# Nanobody swaps against a nuclear transport factor 2 family protein

The target was a nuclear transport factor 2 family protein from Ignavibacteriales.

Target sequence: MSNETTLNKDQKQLWELVQKINNCWYKGNPLQLSDFFDPNIVFNSPDFKHQIIGKDNCIQTYSDFMNNSKVLIYNEGNPTVELFANTAIVTYDFEMKYEQNKKTYHETGTDIMVFERHQGSWKVIWRGLSNLKNV

Starting nanobody, numbered sequentially: EVQLVESGGGLVQAGGSLRLSCAASGRTFGISYMGWFRQAPGKERTFVARIYWADGSTYYADSVKGRFTISRDNAKNTVYLQMNSLKPEDTAIYYCAALALKRPGDFKPYWGQGTQVTVSS

Backbone model:
């Protein structure tokens, strides 16, 4: 059974938010991520050894990438969405193809976003990637 | 890859000052922060200071607060460490570090070769 057929209304809202966040940076303007990120958001490296802390610092990673790369494909797999009162964890596999320095890269991985709800609005408070592989 | 070259180390008397520089070259997009770590003889490398490239926020180890100031020149891809009121316990090899993006959501540290700072009493 696909995860889409098991998502309730609140879980579907969170998944749509993740997709909106992704569209924001690779199709739109990464600076608009400011509406979706907590001021104290943390990005962890895949090995959990290093962190980037703070909304503007985290948004800059997308801006830097997009200023130096062209995304050809970004495909999102079916998500797992877990809700715990005012906290949510969204996990999904992705496939990405991009050009950088006249070279083409093709990667898969798992994206993990943790959300916290404040006054009815969900914000990303933590993000990490895992299972990064070159195709 | 990101390449880091430190300069400005040397021998100084206690109470004196030194200014370290670190220039980044090679791939210079995607630097999230630059900073300094130090390693005293027989000890582990420890954090000294860092400065984030986007918002300019700075962080210092307690042992250096008020005496050391980290700053940046984004146009030159260079970070500076102004070290004032130096003490013998500041004697160490000082390593420049940069945390830089590999791809969205993936980043790792890059290290310089180190520069010796010796503070005599």
């Amino acid at each position: 059974m696909s995860n889409e057929t098991t998502l309730n209304k609140d879980q579907k809202q969170l998944w749509e938010l993740v997709q909106k966040i992704n569209n924001c940076w690779y199709k739109g303007n990464p600076l608009q991520l400011s509406d979706f990120f907590d001021p104290n958001i943390v990005f962890n490296s895949p090995d959990f050894k290093h962190q980037i802390i703070g909304k503007d610092n985290c948004i800059q990673t997308y801006s830097d990438f997009m200023n130096n790369s062209k995304v050809l494909i970004y495909n999102e797999g079916n998500p797992t969405v877990e809700l715990f009162a005012n906290t949510a964890i969204v996990t999904y596999d992705f496939e990405m193809k991009y050009e950088q320095n006249k070279k083409t890269y093709h990667e898969t991985g798992t994206d993990i976003m943790v959300f916290e709800r404040h006054q009815g609005s969900w914000k990303v408070i933590w993000r990490g990637l895992s299972n990064l592989k070159n195709v | 890859e990101v390449q880091l070259v430190e300069s400005g180390g040397g021998l100084v008397q206690a109470g004196g000052s030194l200014r370290l520089s670190c220039a980044a070259s090679g791939r210079t997009f995607g630097i999230s922060y630059m900073g300094w770590f130090r390693q005293a003889p027989g000890k582990e490398r420890t954090f000294v200071a860092r400065i984030y490239w986007a918002d300019g926020s700075t962080y210092y180890a307690d042992s250096v607060k008020g005496r050391f100031t980290i700053s940046r020149d984004n146009a030159k891809n260079t970070v500076y460490l102004q070290m004032n009121s130096l003490k013998p316990e500041d004697t160490a090899i000082y390593y420049c570090a940069a945390l830089a993006l590999k791809r969205p959501g993936d980043f790792k540290p890059y290290w310089g070769q180190g520069t010796q700072v010796t503070v005599s009493s």

All structures and binding effects here are computed predictions that experiments would have to confirm.

## Design 1: D to W at position 55, L to Y at position 99

The binder's D55 (CDR2) hydrogen-bonded to target N57, while L99 (CDR3) rested against target H50 and I52. With both swaps, predicted affinity fell far below the starting design's. No reliable pose emerged, so either lost hydrogen bonding or added bulk could have been responsible.

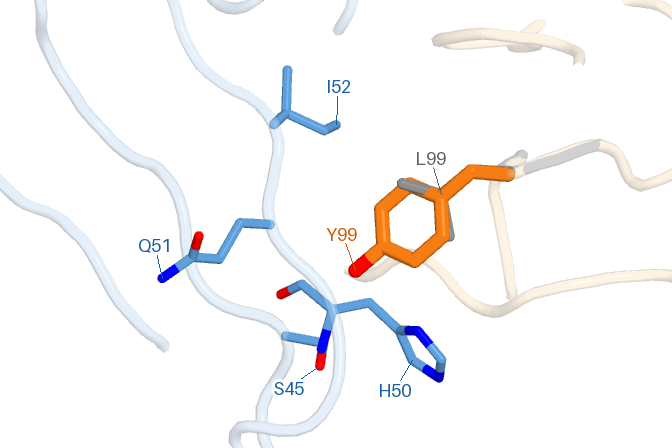
L to Y at position 99, overlaid on the earlier pose near target H50 and I52, with the old side chain gray, the new orange and the target blue. Here and below, any dashes link polar atoms that lie close in one sampled model; a bond that most other predictions lack is treated as absent in the text.

## Design 2: Y to F at position 52, L to I at position 101

The binder's Y52 (CDR2) touched target I52 and N57 and hydrogen-bonded to the I53 backbone; L101 (CDR3) met target T61 and F65. The predicted affinity roughly equaled the starting design's. F52 kept the ring contacts and I101 kept only T61, suggesting that the hydroxyl was dispensable here.

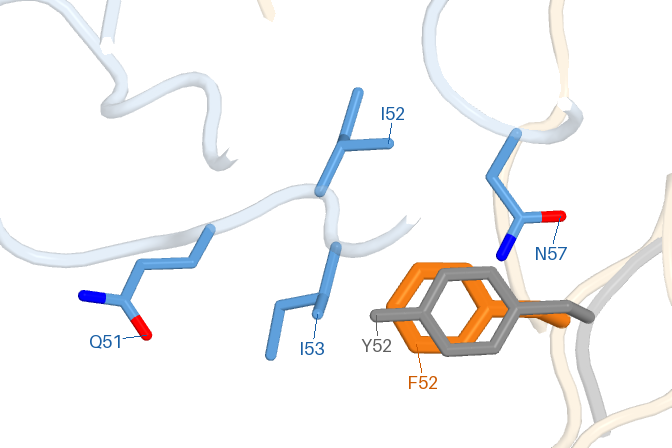
Y to F at position 52, near target I52, I53 and N57.

## Design 3: F to M at position 29, Y to K at position 52

The binder's F29 (CDR1) lay against target N68 and Q100, and Y52 against target I52 and N57. Predicted consequence: greatly weakened binding. M29 retained both partners, but K52 only grazed N57, and the binder's S32 and A54 lost contacts. Flexible, charged lysine probably replaced the ring poorly.

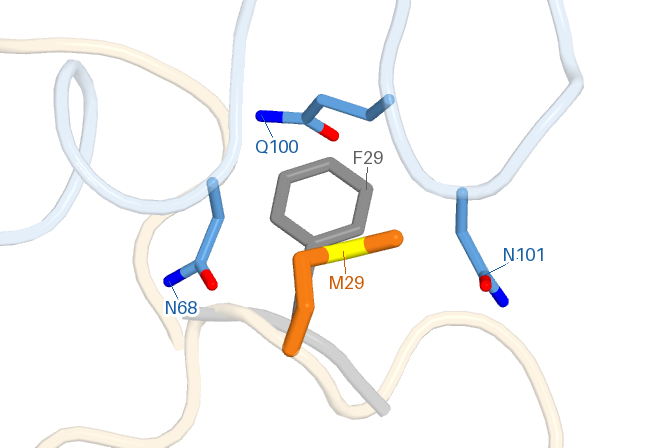
F to M at position 29, with the old binder overlaid on the new pose, near target N68 and Q100.

## Design 4: Y to H at position 52, G to D at position 105

The binder's Y52 bonded to the target's I53 backbone, while G105 (CDR3) skimmed target N44, P46, R127 and L129. The prediction was that these swaps weakened binding severely. The pose shifted, taking H52 to target Q60 and D64. D105 formed a salt bridge with target R127 but approached the negative D111, so repulsion may have compounded the lost ring contacts.

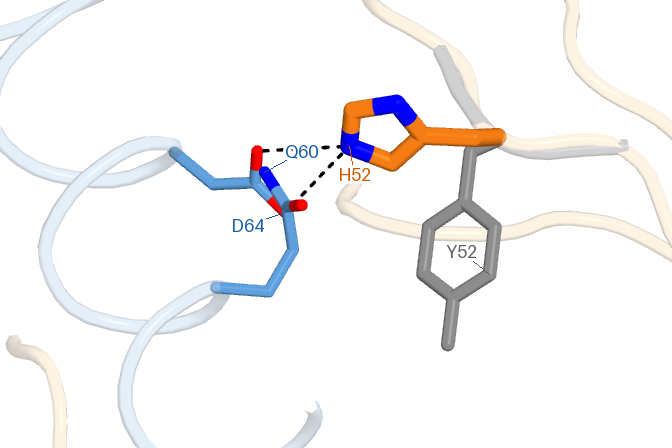
Y to H at position 52, with the old binder overlaid on the new pose, near target Q60 and D64.

## Design 5: R to Y at position 103, P to S at position 104

In CDR3, R103 formed a salt bridge with target E107, and P104 nestled against target W25 and F65. If tested, this pair was expected to come out level with the starting design. Y103 hydrogen-bonded to E107 and met target F65, M96, Y98 and L129, while S104 bonded to target T61 and R127. These gains may have offset the losses.

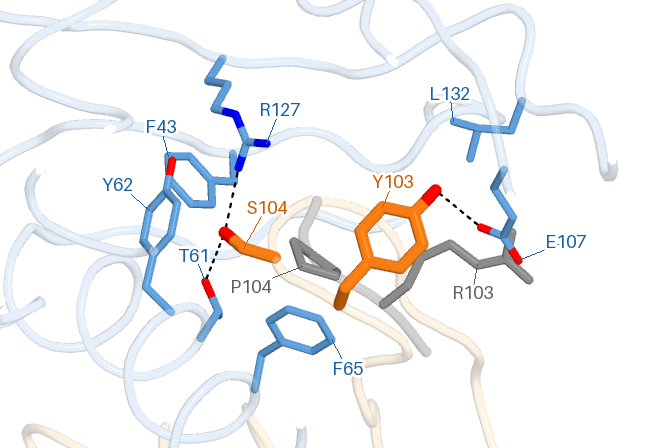
R to Y at position 103 and P to S at position 104, near target T61, F65, E107 and R127.

## Design 6: L to G at position 99, P to V at position 104

The binder's L99 covered target H50 and I52, and P104 touched target W25 and F65. Once the binder carried these swaps, its predicted affinity dropped sharply. G99 made no lasting contact, and V104 traded W25 for target Y62. Stripping leucine and replacing proline plausibly loosened CDR3.

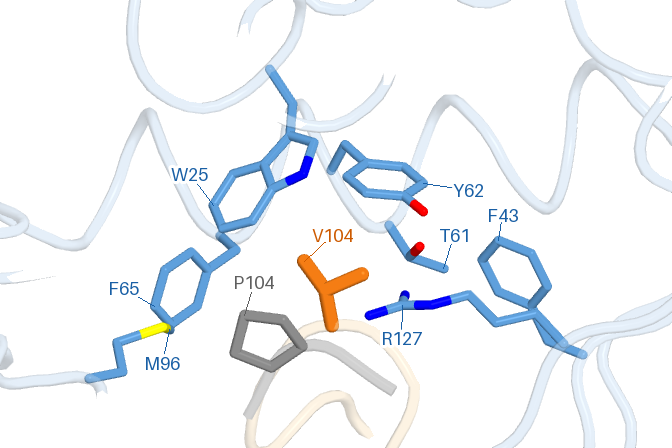
P to V at position 104, near target W25, Y62 and F65.

## Design 7: A to S at position 54, R to S at position 103

The binder's A54 (CDR2) sat against target N57 and Q60, and R103 paired with target E107. The computed affinity about matched that of the starting design, still the best design so far. S54 kept alanine's partners and S103 touched target F65 and Y98, so the salt bridge again looked optional.

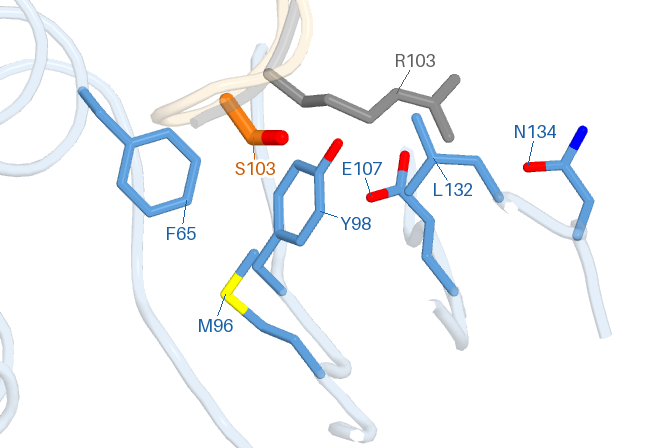
R to S at position 103, near target F65, Y98 and E107.

## Design 8: S to V at position 32, Y to F at position 52

The binder's S32 (CDR1) and Y52 both leaned on target I52. Modelled consequence: weakened binding. V32 still reached I52, but F52 and the binder's L99 no longer did. Since F52 was tolerated in design 2, valine or the combination may have disturbed this shared patch.

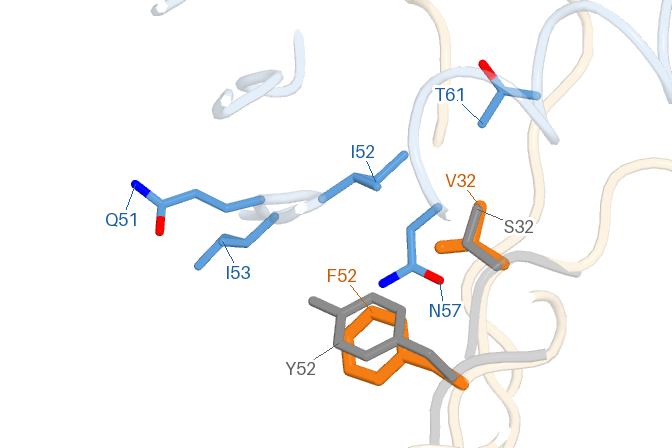
S to V at position 32 and Y to F at position 52, near target I52 and N57.

## Design 9: R to K at position 103, P to R at position 104

The binder's R103 paired with target E107, beside P104 on target W25 and F65. The prediction was that these swaps strengthened binding, and both were carried forward. K103 preserved the salt bridge, while R104 kept proline's partners and added target Y74 and M96. Its long side chain may have filled this aromatic pocket well enough to outweigh the nearby positive R127 of the target, though neither swap was tried alone.

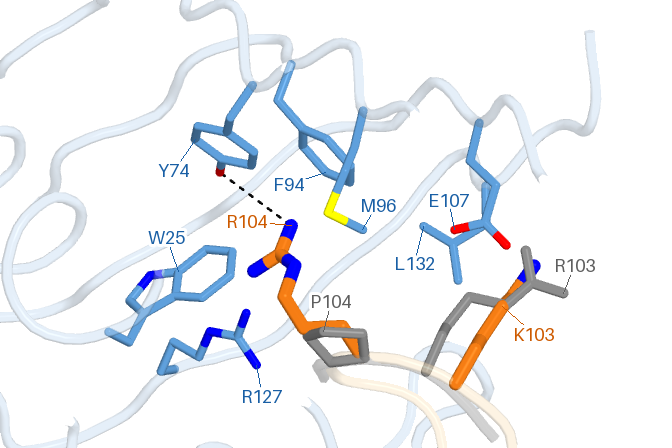
R to K at position 103 and P to R at position 104, near target W25, Y74, M96 and E107.

## Design 10: K to I at position 102, P to Q at position 109

In CDR3, K102 had no persistent target contact, and P109 touched target H50. If tested, this pair was expected to come out ahead of design 9, and it became the best design so far, with both swaps kept. I102 also stayed clear of the target, while Q109 added a hydrogen bond to H50. The binder's Y33 and Y52 gained contacts along the target's Q51–I53 strand, although F107 lost some. The loops may have settled better, but neither swap could be credited separately.

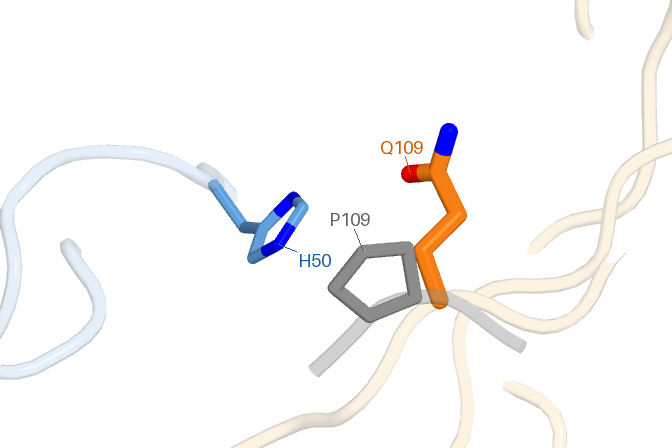
P to Q at position 109, beside target H50.

## Design 11: F to D at position 29, A to S at position 54

The binder's F29 rested on target N68, and A54 on target N57 and Q60. With these swaps, predicted affinity fell far below design 10's. No dependable pose was found. S54 had been tolerated in design 7, making the change from an aromatic ring to a short acid the likelier cause.

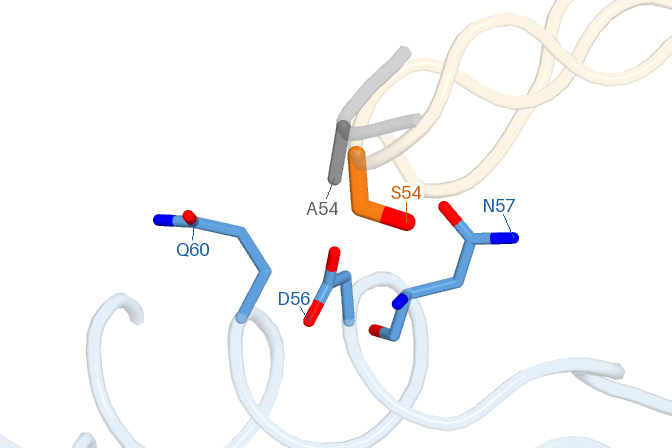
A to S at position 54, overlaid on the earlier pose, near target N57 and Q60.

## Design 12: S to T at position 32, K to S at position 103

The binder's S32 touched target I52, and K103 paired with target E107. The predicted affinity approximately equaled design 10's. T32 held I52, S103 hydrogen-bonded to E107, and the binder's R104 gained a salt bridge with target D111, perhaps compensating for the one lost.

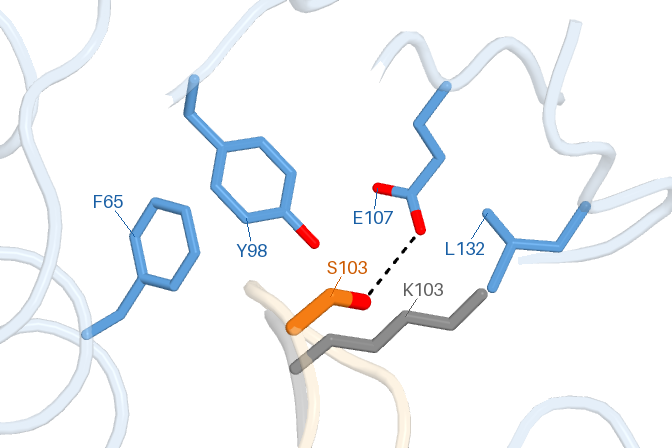
K to S at position 103, near target F65, Y98 and E107.

## Design 13: S to T at position 32, A to V at position 100

The binder's S32 met target I52, while A100 (CDR3) had no stable partner. Predicted consequence: binding preserved at about design 10's level. T32 kept its contact and V100 made none. The binder's Q109 lost its hydrogen bond to target H50, suggesting that this bond alone did not explain design 10.

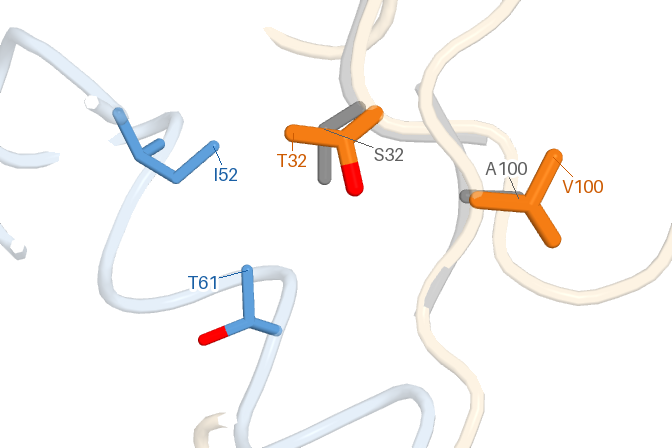
S to T at position 32 and A to V at position 100, near target I52 and T61.

## Design 14: Y to S at position 33, K to S at position 103

The binder's Y33 (CDR1) lay against target I52, and K103 against target E107. The prediction was that these swaps left binding essentially unchanged from design 10. S33 lost contact, so that ring seemed expendable. Again, S103 bonded to E107 and the binder's R104 paired with target D111.

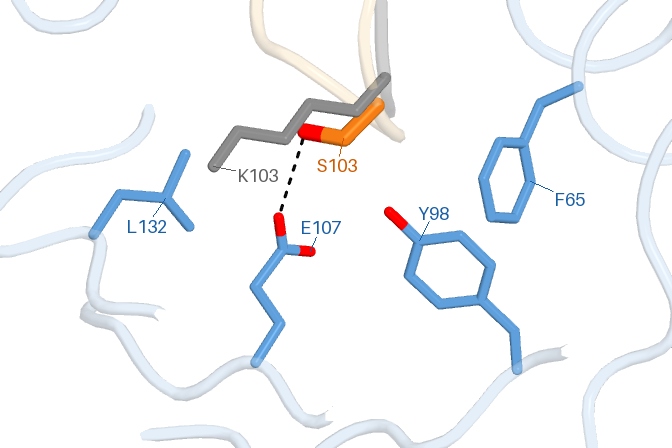
K to S at position 103, beside target F65, Y98 and E107.

## Design 15: R to Q at position 104, F to Y at position 107

In CDR3, R104 contacted target W25, F65, M96 and L129 and hydrogen-bonded to Y74, while F107 met target S45, I52 and T61. If tested, this pair was expected to come out far behind design 10. No credible pose remained. Glutamine may have underfilled the pocket, or tyrosine's hydroxyl may not have fitted.

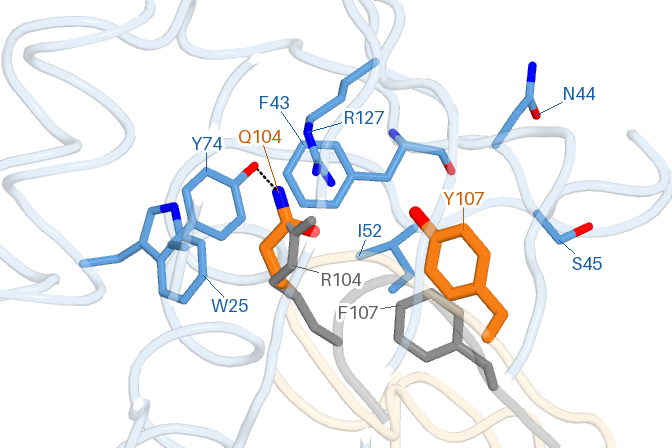
R to Q at position 104 and F to Y at position 107, overlaid on the earlier pose, near target W25, I52 and Y74.

## What the predictions favored

Design 10 was the best overall, with a confidently predicted interface. It carried K to I at position 102, R to K at position 103, P to R at position 104 and P to Q at position 109.

Final sequence: EVQLVESGGGLVQAGGSLRLSCAASGRTFGISYMGWFRQAPGKERTFVARIYWADGSTYYADSVKGRFTISRDNAKNTVYLQMNSLKPEDTAIYYCAALALIKRGDFKQYWGQGTQVTVSS

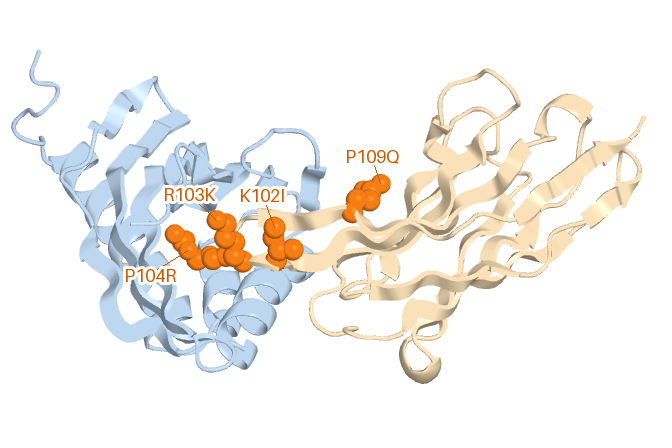
The final complex, with the target pale blue, the binder pale orange and the changed side chains as orange spheres.

Along the target's H50–I53 strand and neighboring helix, the predictions favored a Y or F ring at binder position 52, hydrophobic L99 and F107, and L or I at 101. They also favored keeping F29 against target N68 and D55 hydrogen-bonded to target N57. The best design placed a long arginine at 104 in the target's aromatic pocket and a polar glutamine at 109 beside target H50.

Binder position 103 accepted R, K, Y or S, while small polar residues suited 32 and A or S suited 54. The predictions argued against K or H at 52, G or Y at 99, D at 29 or 105, V at 32, W at 55, V or Q at 104, and Y at 107. Every swap came paired with another, so each of these preferences remained an inference.